The surface of quinol monooxygenase YgiN from Actinomycetes poses a problem of mixed chemistry. At the site considered here, acidic side chains lie close to nonpolar ones across loop, helix and strand, so a nanobody has to cover greasy surface without stranding charged groups away from water.

Target sequence: MSEPVAVSARLFPDPAHLDAAVASVLAAVGGVRAEEGCEQYDPHLADDGSLLIVERWSSREALAAHDTGSAVQVLRDGLEGLMIAPAQVTVAVALD

Starting nanobody sequence: EVQLVESGGGVVQPGGSLRLSCAASGFTISTASLYWYRQAAGIERELIASISTDGSAKYVDSVKGRFTISRDNSENTMYLQMNSLRAEDTGLYYCAALRFDYSERKYLLYWGQGTLVTVSS

Computed backbone of the complex, before any changes:
């Protein structure tokens, strides 16, 4: 029984490397959006220079596959050395 | 014209304290995220502390518990209180502000000129 989940991922790049961090996230978007069960994967730049990715996955299984997939590994590799704090990730089930 | 000017650097013994200031002109700091970077000789400039518009502060591990970033919007000035200073803290200290530039339609990071901190016994 699949149950949709929402994900909020907040990333904290060093502002001196902000353009590179943004480029790495944008390079991953197409691959992530093509993954089975990806309903939403939308990156945003917050006014404090952090990045917010708003996501929706059709099931926890789809999210788990994403977390081990090649698209997210490309993203992690591109962000290596550019972050000043660990990412903050929240997973939530839809209330409606 | 956006300008950031650091002051408060100097020579101090290990274990000592210094307070750095970063005075801004040409914009109101209340709408900007603000940062302190430092650069030791032969090393790339590194971010050490940040403070967002809501006052939340973040620190790299090497300064956490010893340094405090703060902002005073009424004086249009950011501060870095540095306690328990170590020889490894020696370097040029830069303030920076991240702001959206409407003419360039992107976020730009504006830099001060730096203030020297020397920690020596």
């Amino acid at each position: 029984m699949s149950e949709p989940v929402a994900v909020s991922a907040r990333l904290f790049p060093d502002p001196a490397h902000l353009d590179a961090a943004v480029a790495s996230v944008l390079a991953a978007v197409g691959g992530v959006r093509a993954e089975e069960g990806c309903e939403q994967y939308d990156p945003h730049l917050a006014d404090d220079g952090s990045l917010l990715i708003v996501e929706r996955w059709s099931s926890r299984e789809a999210l788990a596959a994403h977390d081990t997939g090649s698209a997210v590994q490309v993203l992690r590799d591109g962000l290596e050395g550019l972050m000043i704090a660990p990412a903050q990730v929240t997973v939530a089930v839809a209330l409606d | 014209e956006v300008q950031l000017v650091e002051s408060g650097g100097g020579v101090v013994q290990p274990g000592g304290s210094l307070r750095l200031s970063c005075a801004a002109s040409g914009f109101t700091i209340s709408t900007a995220s603000l940062y302190w970077y430092r650069q030791a000789a032969g090393i790339e400039r590194e971010l050490i502390a940040s403070i967002s518009t809501d006052g939340s502060a973040k620190y790299v591990d090497s300064v956490k518990g010893r340094f405090t970033i703060s902002r005073d919007n009424s004086e249009n000035t950011m501060y870095l209180q540095m306690n328990s200073l170590r020889a490894e803290d020696t370097g040029l200290y830069y303030c920076a502000a991240l702001r959206f530039d409407y003419s360039e339609r992107k976020y730009l990071l504006y830099w001060g000129q730096g203030t020297l901190v020397t920690v020596s016994s």

All structures here are predictions, and every change in binding is a model's estimate, not a measurement. Each swap is made in the nanobody, and each variant is compared with the parent sequence, meaning the best design up to that point.

## Variant 1: K58M

K58 lies in CDR2 and has no contacts to assign, because the starting nanobody cannot be placed reliably on the target. The swap to methionine is expected to help, and it enters the parent sequence. The nanobody now has a defined position, but M58 makes no lasting contact with the target, so direct contacts do not explain the gain.

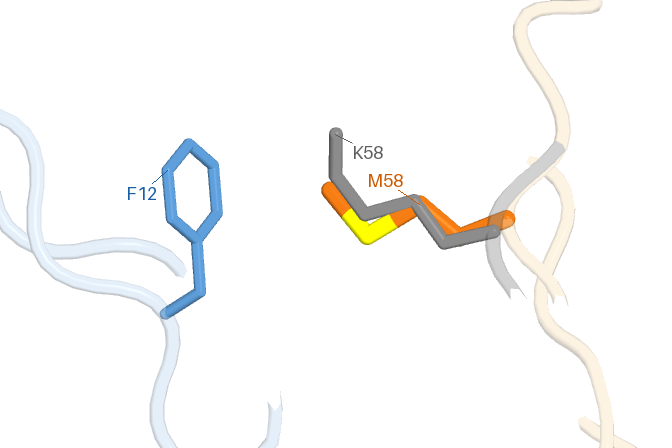
K58M is shown near target F12, with the old side chain in gray, the new one in orange and the target in blue. Dashes in these pictures mark polar contacts in a single prediction; the description keeps to bonds found in a majority of the models.

## Variant 2: T53I

T53, also in CDR2, has no consistent partner on the target. With isoleucine there, the variant performs about as well as the parent sequence in silico and is not kept. I53 finds no partner either. Elsewhere, binder Y107 gains hydrogen bonds to the backbone of target A46 and D47, while binder Y35 loses its bond to the backbone of target D48.

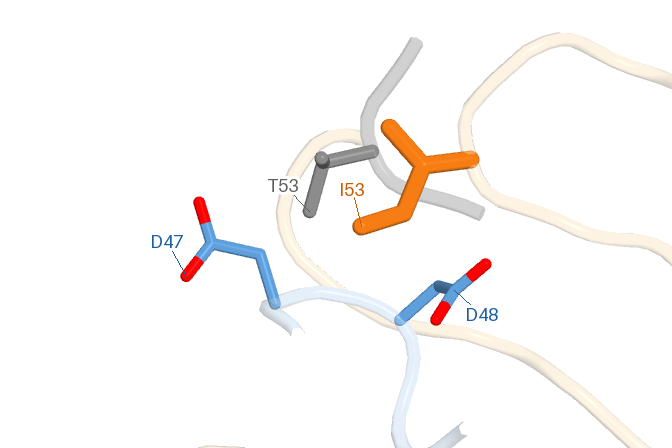
T53I is shown with target D47 and D48.

## Variant 3: R105K

This swap exchanges one positive side chain for another at a CDR3 position that does not steadily touch the target. Predicted binding is essentially unchanged, and arginine stays. Lysine is equally unengaged, which probably explains the indifference.

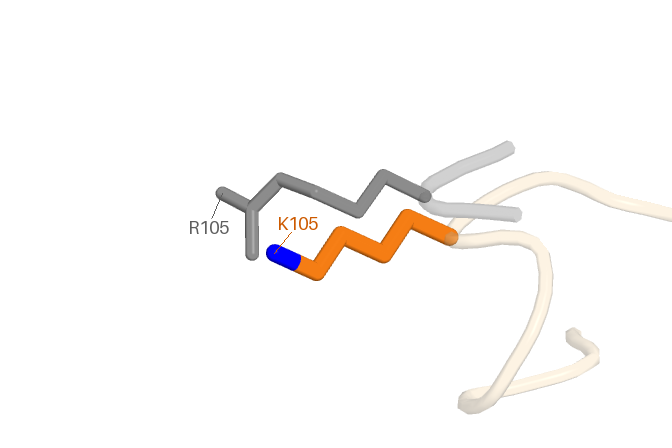
R105K is shown with no target residue near enough to draw.

## Variant 4: S33R and Y35R

In CDR1, S33 rests against target D48, while Y35 lies on target P15 and hydrogen bonds to the D48 backbone. The double arginine variant is expected to be a far weaker binder, and the model can no longer place it with confidence. Arginine might seem suited to an acidic loop, but its length and charge may fit poorly at such close quarters. Neither swap can be blamed individually.

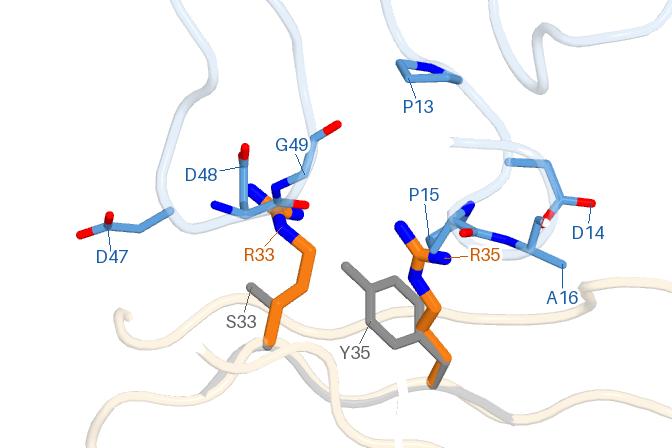
S33R and Y35R are laid onto the parent sequence's pose, near target residues including P15, D47 and D48.

## Variant 5: Y35R and L98R

Here arginine replaces both Y35, the partner of target P15 and D48, and CDR3 residue L98, which sits against target L18. The pair underperforms badly in silico. No reliable complex emerges, plausibly because charges now face nonpolar proline and leucine side chains.

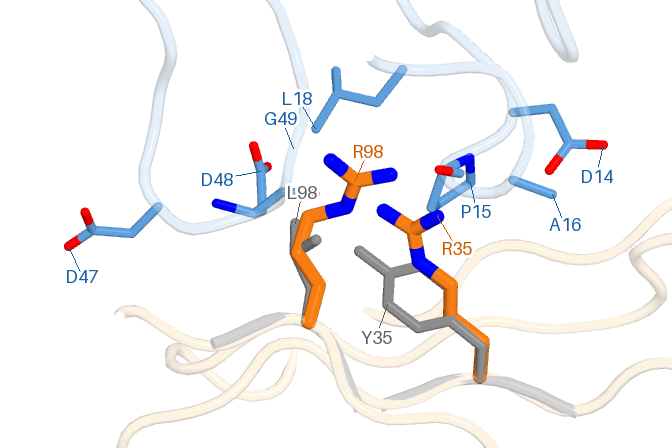
Y35R and L98R are overlaid on the parent sequence's pose, near target residues including P15, L18 and D48.

## Variant 6: S52N and L109F

S52 in CDR2 only grazes target D48, and L109 in CDR3 covers target P15 and A16. Together the swaps are expected to hurt. The nanobody's placement becomes uncertain. Both side chains grow, so crowding is possible, but this variant alone cannot say where.

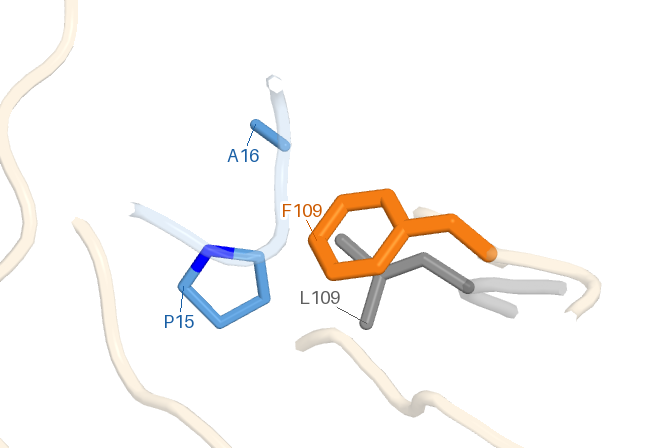
L109F is shown with target P15 and A16.

## Variant 7: S52N

The serine at the edge of target D48 now becomes asparagine on its own. The swap is expected to make little difference and is not adopted. N52 hydrogen bonds to D48 while binder Y35 loses its bond to that residue's backbone, perhaps an even trade. This points to L109F, alone or in combination, as the problem in variant 6.

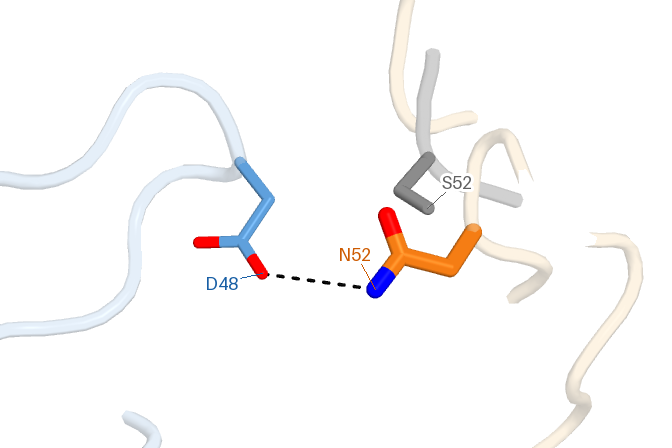
S52N is shown with target D48.

## Variant 8: Y107K and L109W

In CDR3, Y107 lies against target L45 and D47 and hydrogen bonds to the latter, while L109 meets target P15 and A16. Replacing both is expected to hurt greatly, leaving no trustworthy arrangement of the complex. Lysine lacks tyrosine's broad ring and tryptophan may be too bulky for leucine's place, though their effects cannot be separated.

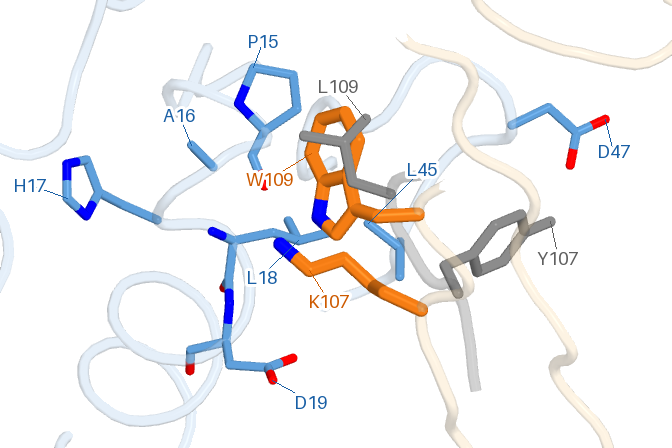
Y107K and L109W are laid onto the parent sequence's pose, near target residues including P15, A16, L45 and D47.

## Variant 9: L98K

Only L98, the neighbor of target L18, changes here. A much weaker binder is expected, and the model settles on no clear placement. The likely cause is the cost of burying a charge where leucine met leucine.

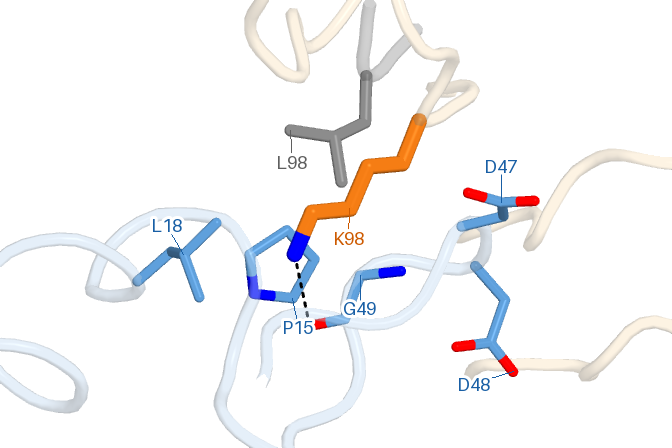
L98K is shown with target P15, L18, D47, D48 and G49.

## Variant 10: F100I

Despite its size, F100 in CDR3 holds no stable contact with the target. The isoleucine variant outperforms by a wide margin in silico and becomes the parent sequence.

I100 nestles against target L45 and D47. Around it, binder Y102 gains a hydrogen bond to target D47, and binder Y107 now touches target L18 and hydrogen bonds to target D19. Binder K106 gives up its salt bridge to D19, and binder L109 loses touch with target A16. The smaller, branched side chain probably fits where the ring could not, letting the loop settle differently.

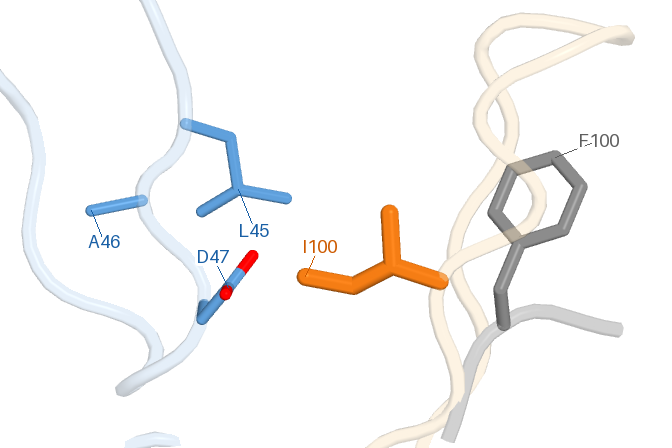
F100I is shown with target L45, A46 and D47.

## Variant 11: T53I

In the new parent sequence, T53 still lacks a regular target contact. Isoleucine is expected neither to help nor to hurt appreciably, so threonine remains. I53 does reach target D47 this time, but a nonpolar touch on an aspartate may be worth little.

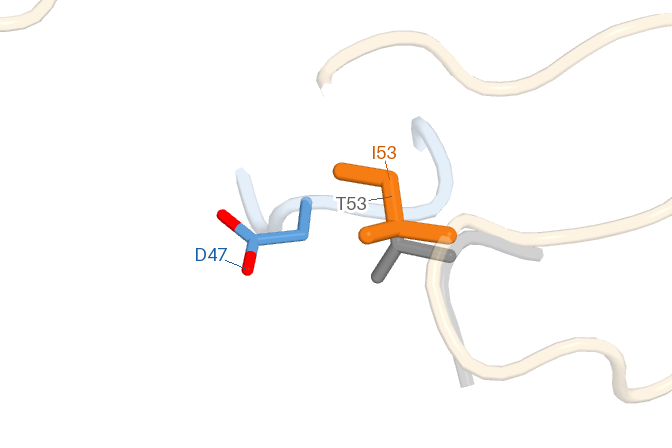
T53I is shown with target D47.

## Variant 12: L98Q

Glutamine puts an uncharged polar group where L98 meets target L18. This variant falls far short of the parent sequence in silico. Q98 lies against target P15 instead. Binder S33 and Y35 lose their hydrogen bonds to the backbone of target D47 and D48, respectively, and binder Y107 leaves target V22. Polarity even without charge seems enough to unsettle this spot.

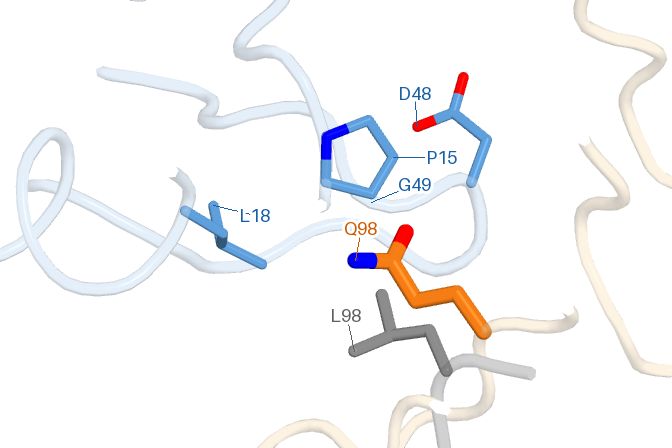
L98Q is shown with target P15, L18, D48 and G49.

## Variant 13: I100F and S103G

I100, which contacts target L45 and D47, reverts to phenylalanine, and S103, a CDR3 residue with no steady partner, becomes glycine. The result is expected to be a far weaker binder. Neither new residue engages the target. Binder S33 and Y102 lose their hydrogen bonds to target D47, and binder Y107 trades target L18 for a bond to D47. This largely reverses variant 10, suggesting that the reversion is responsible, although glycine may contribute.

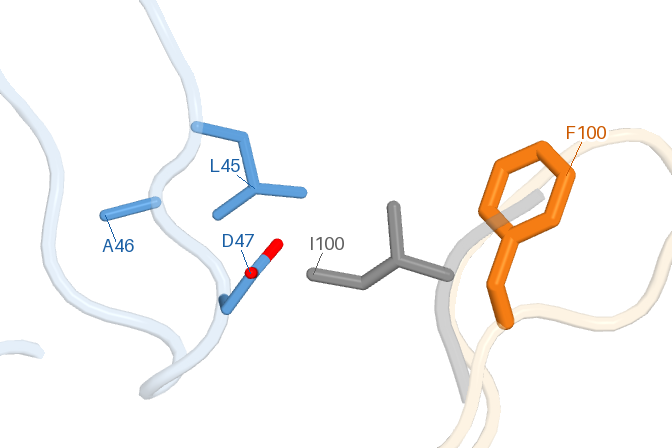
I100F is shown with target L45, A46 and D47.

## Variant 14: S52N

With I100 in place, binder S52 still just brushes target D48. Asparagine comes out roughly level in silico and is left behind. N52 sits more fully against D48, a contact that apparently adds little.

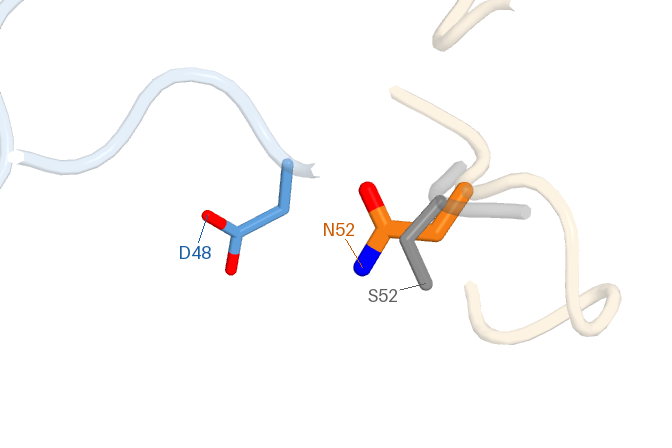
S52N is shown beside target D48.

## Variant 15: Y107R

Binder Y107 now spans target L18, V22 and L45 and hydrogen bonds to target D19. Arginine is expected to hurt severely. R107 keeps those nonpolar neighbors and even forms a salt bridge with D19, while a hydrogen bond to the backbone of target D47 passes from binder S33 to Y102. These contacts do not readily explain the loss. A rigid ring may simply cover the patch better than a flexible, charged chain.

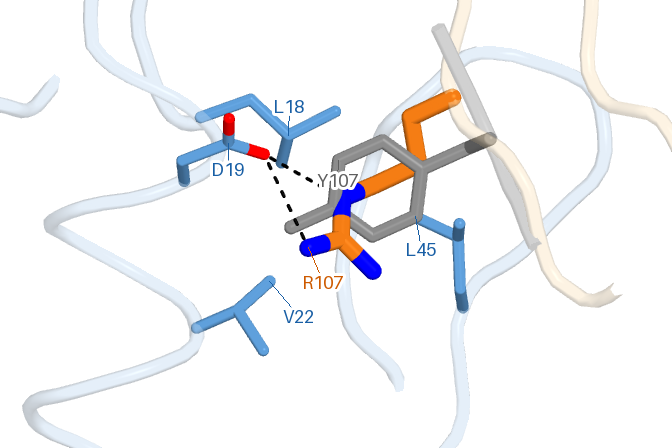
Y107R is shown with target L18, D19, V22 and L45.

## Variant 16: S33N and A57I

Binder S33 hydrogen bonds to the backbone of target D47 and touches D48, whereas A57 in CDR2 has no persistent contact. This variant outperforms the parent sequence in silico, and both swaps are carried forward. N33 keeps serine's contacts, I57 gains none, and binder Y35 loses its hydrogen bond to the D48 backbone. The gain is not evident from the contacts and cannot be assigned to either swap.

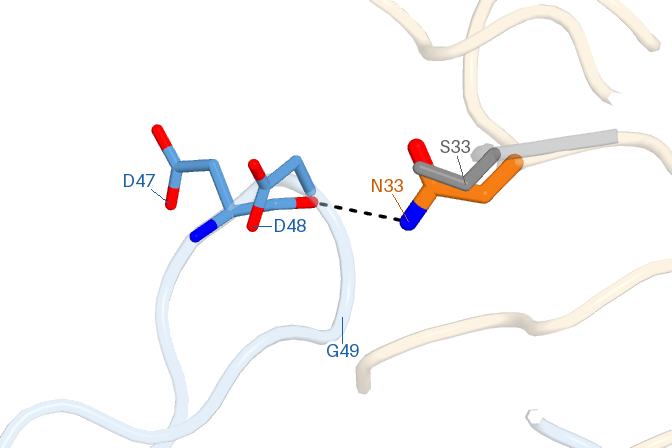
S33N is shown with target D47, D48 and G49.

## Variant 17: Y35V

Binder Y35 now rests on target P15 without its hydrogen bond. Shrinking it to valine gives a variant that underperforms sharply in silico and has no dependable position on the target. Aromatic rings stack well on proline, and valine is probably too short to substitute.

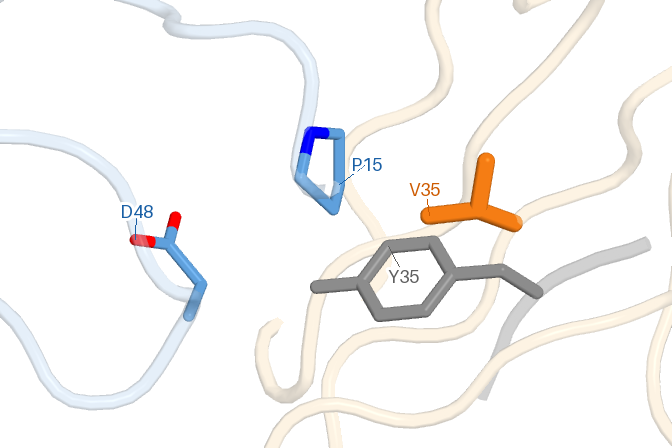
Y35V is shown with target P15 and D48.

## Variant 18: L98N

Asparagine is close in size to binder L98, which still abuts target L18. The swap is expected to hurt a great deal. N98 only skims target P15 and L18, and binder Y107 exchanges its contacts with target D19 and V22 for others with A46 and G49. As with glutamine, a polar residue here seems to disturb the surrounding interface.

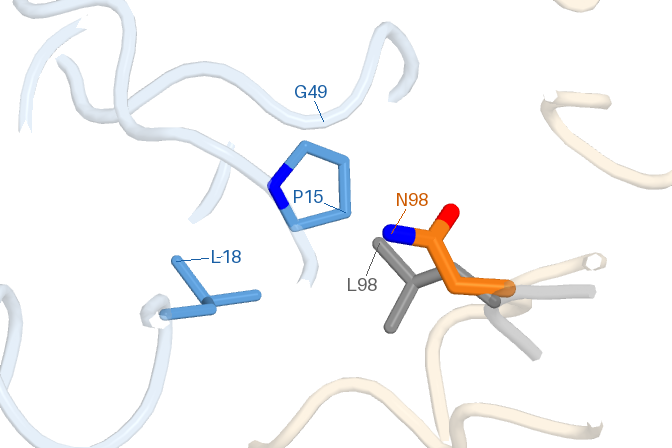
L98N is shown with target P15, L18 and G49.

## The resulting design

The best design overall is variant 16, which carries S33N, A57I, K58M and F100I. It is expected to be a far stronger binder than the start, and its interface is predicted with confidence.

Final sequence: EVQLVESGGGVVQPGGSLRLSCAASGFTISTANLYWYRQAAGIERELIASISTDGSIMYVDSVKGRFTISRDNSENTMYLQMNSLRAEDTGLYYCAALRIDYSERKYLLYWGQGTLVTVSS

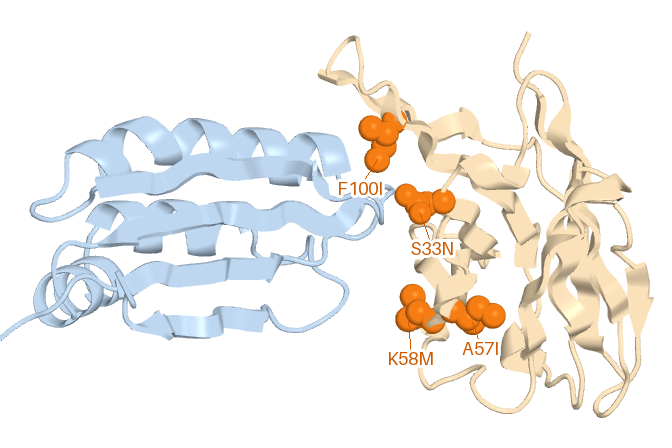
The final complex is shown with the target in pale blue, the binder in pale orange and the changed side chains as orange spheres.

## What this target wants

The predictions favor uncharged, well-fitted side chains over the target's nonpolar surface. On the binder, that means leucine at 98 against target L18, isoleucine at 100 against L45, tyrosine at 107 across L18, V22 and L45, and both tyrosine at 35 and leucine at 109 against P15.

The target's acids are met by neutral hydrogen bond donors: binder Y102 and N33 reach D47 and its backbone, Y107 reaches D19, and framework Y37 reaches D14. Framework E44, L47 and W111 contact target H17, I84 and A16, respectively, though neither the framework contacts nor Y102 are tested by swaps. Binder M58, and I57 together with N33, are favored for reasons the contacts leave open, while the single swaps tried at 52, 53 and 105 matter little.

The predictions argue against polar or charged residues at binder position 98, phenylalanine at 100, loss of the ring at 35 or 107 and, less certainly, large aromatics at 109. Although the site is acidic, every variant that puts a new positive charge at a contact position is expected to be a much weaker binder.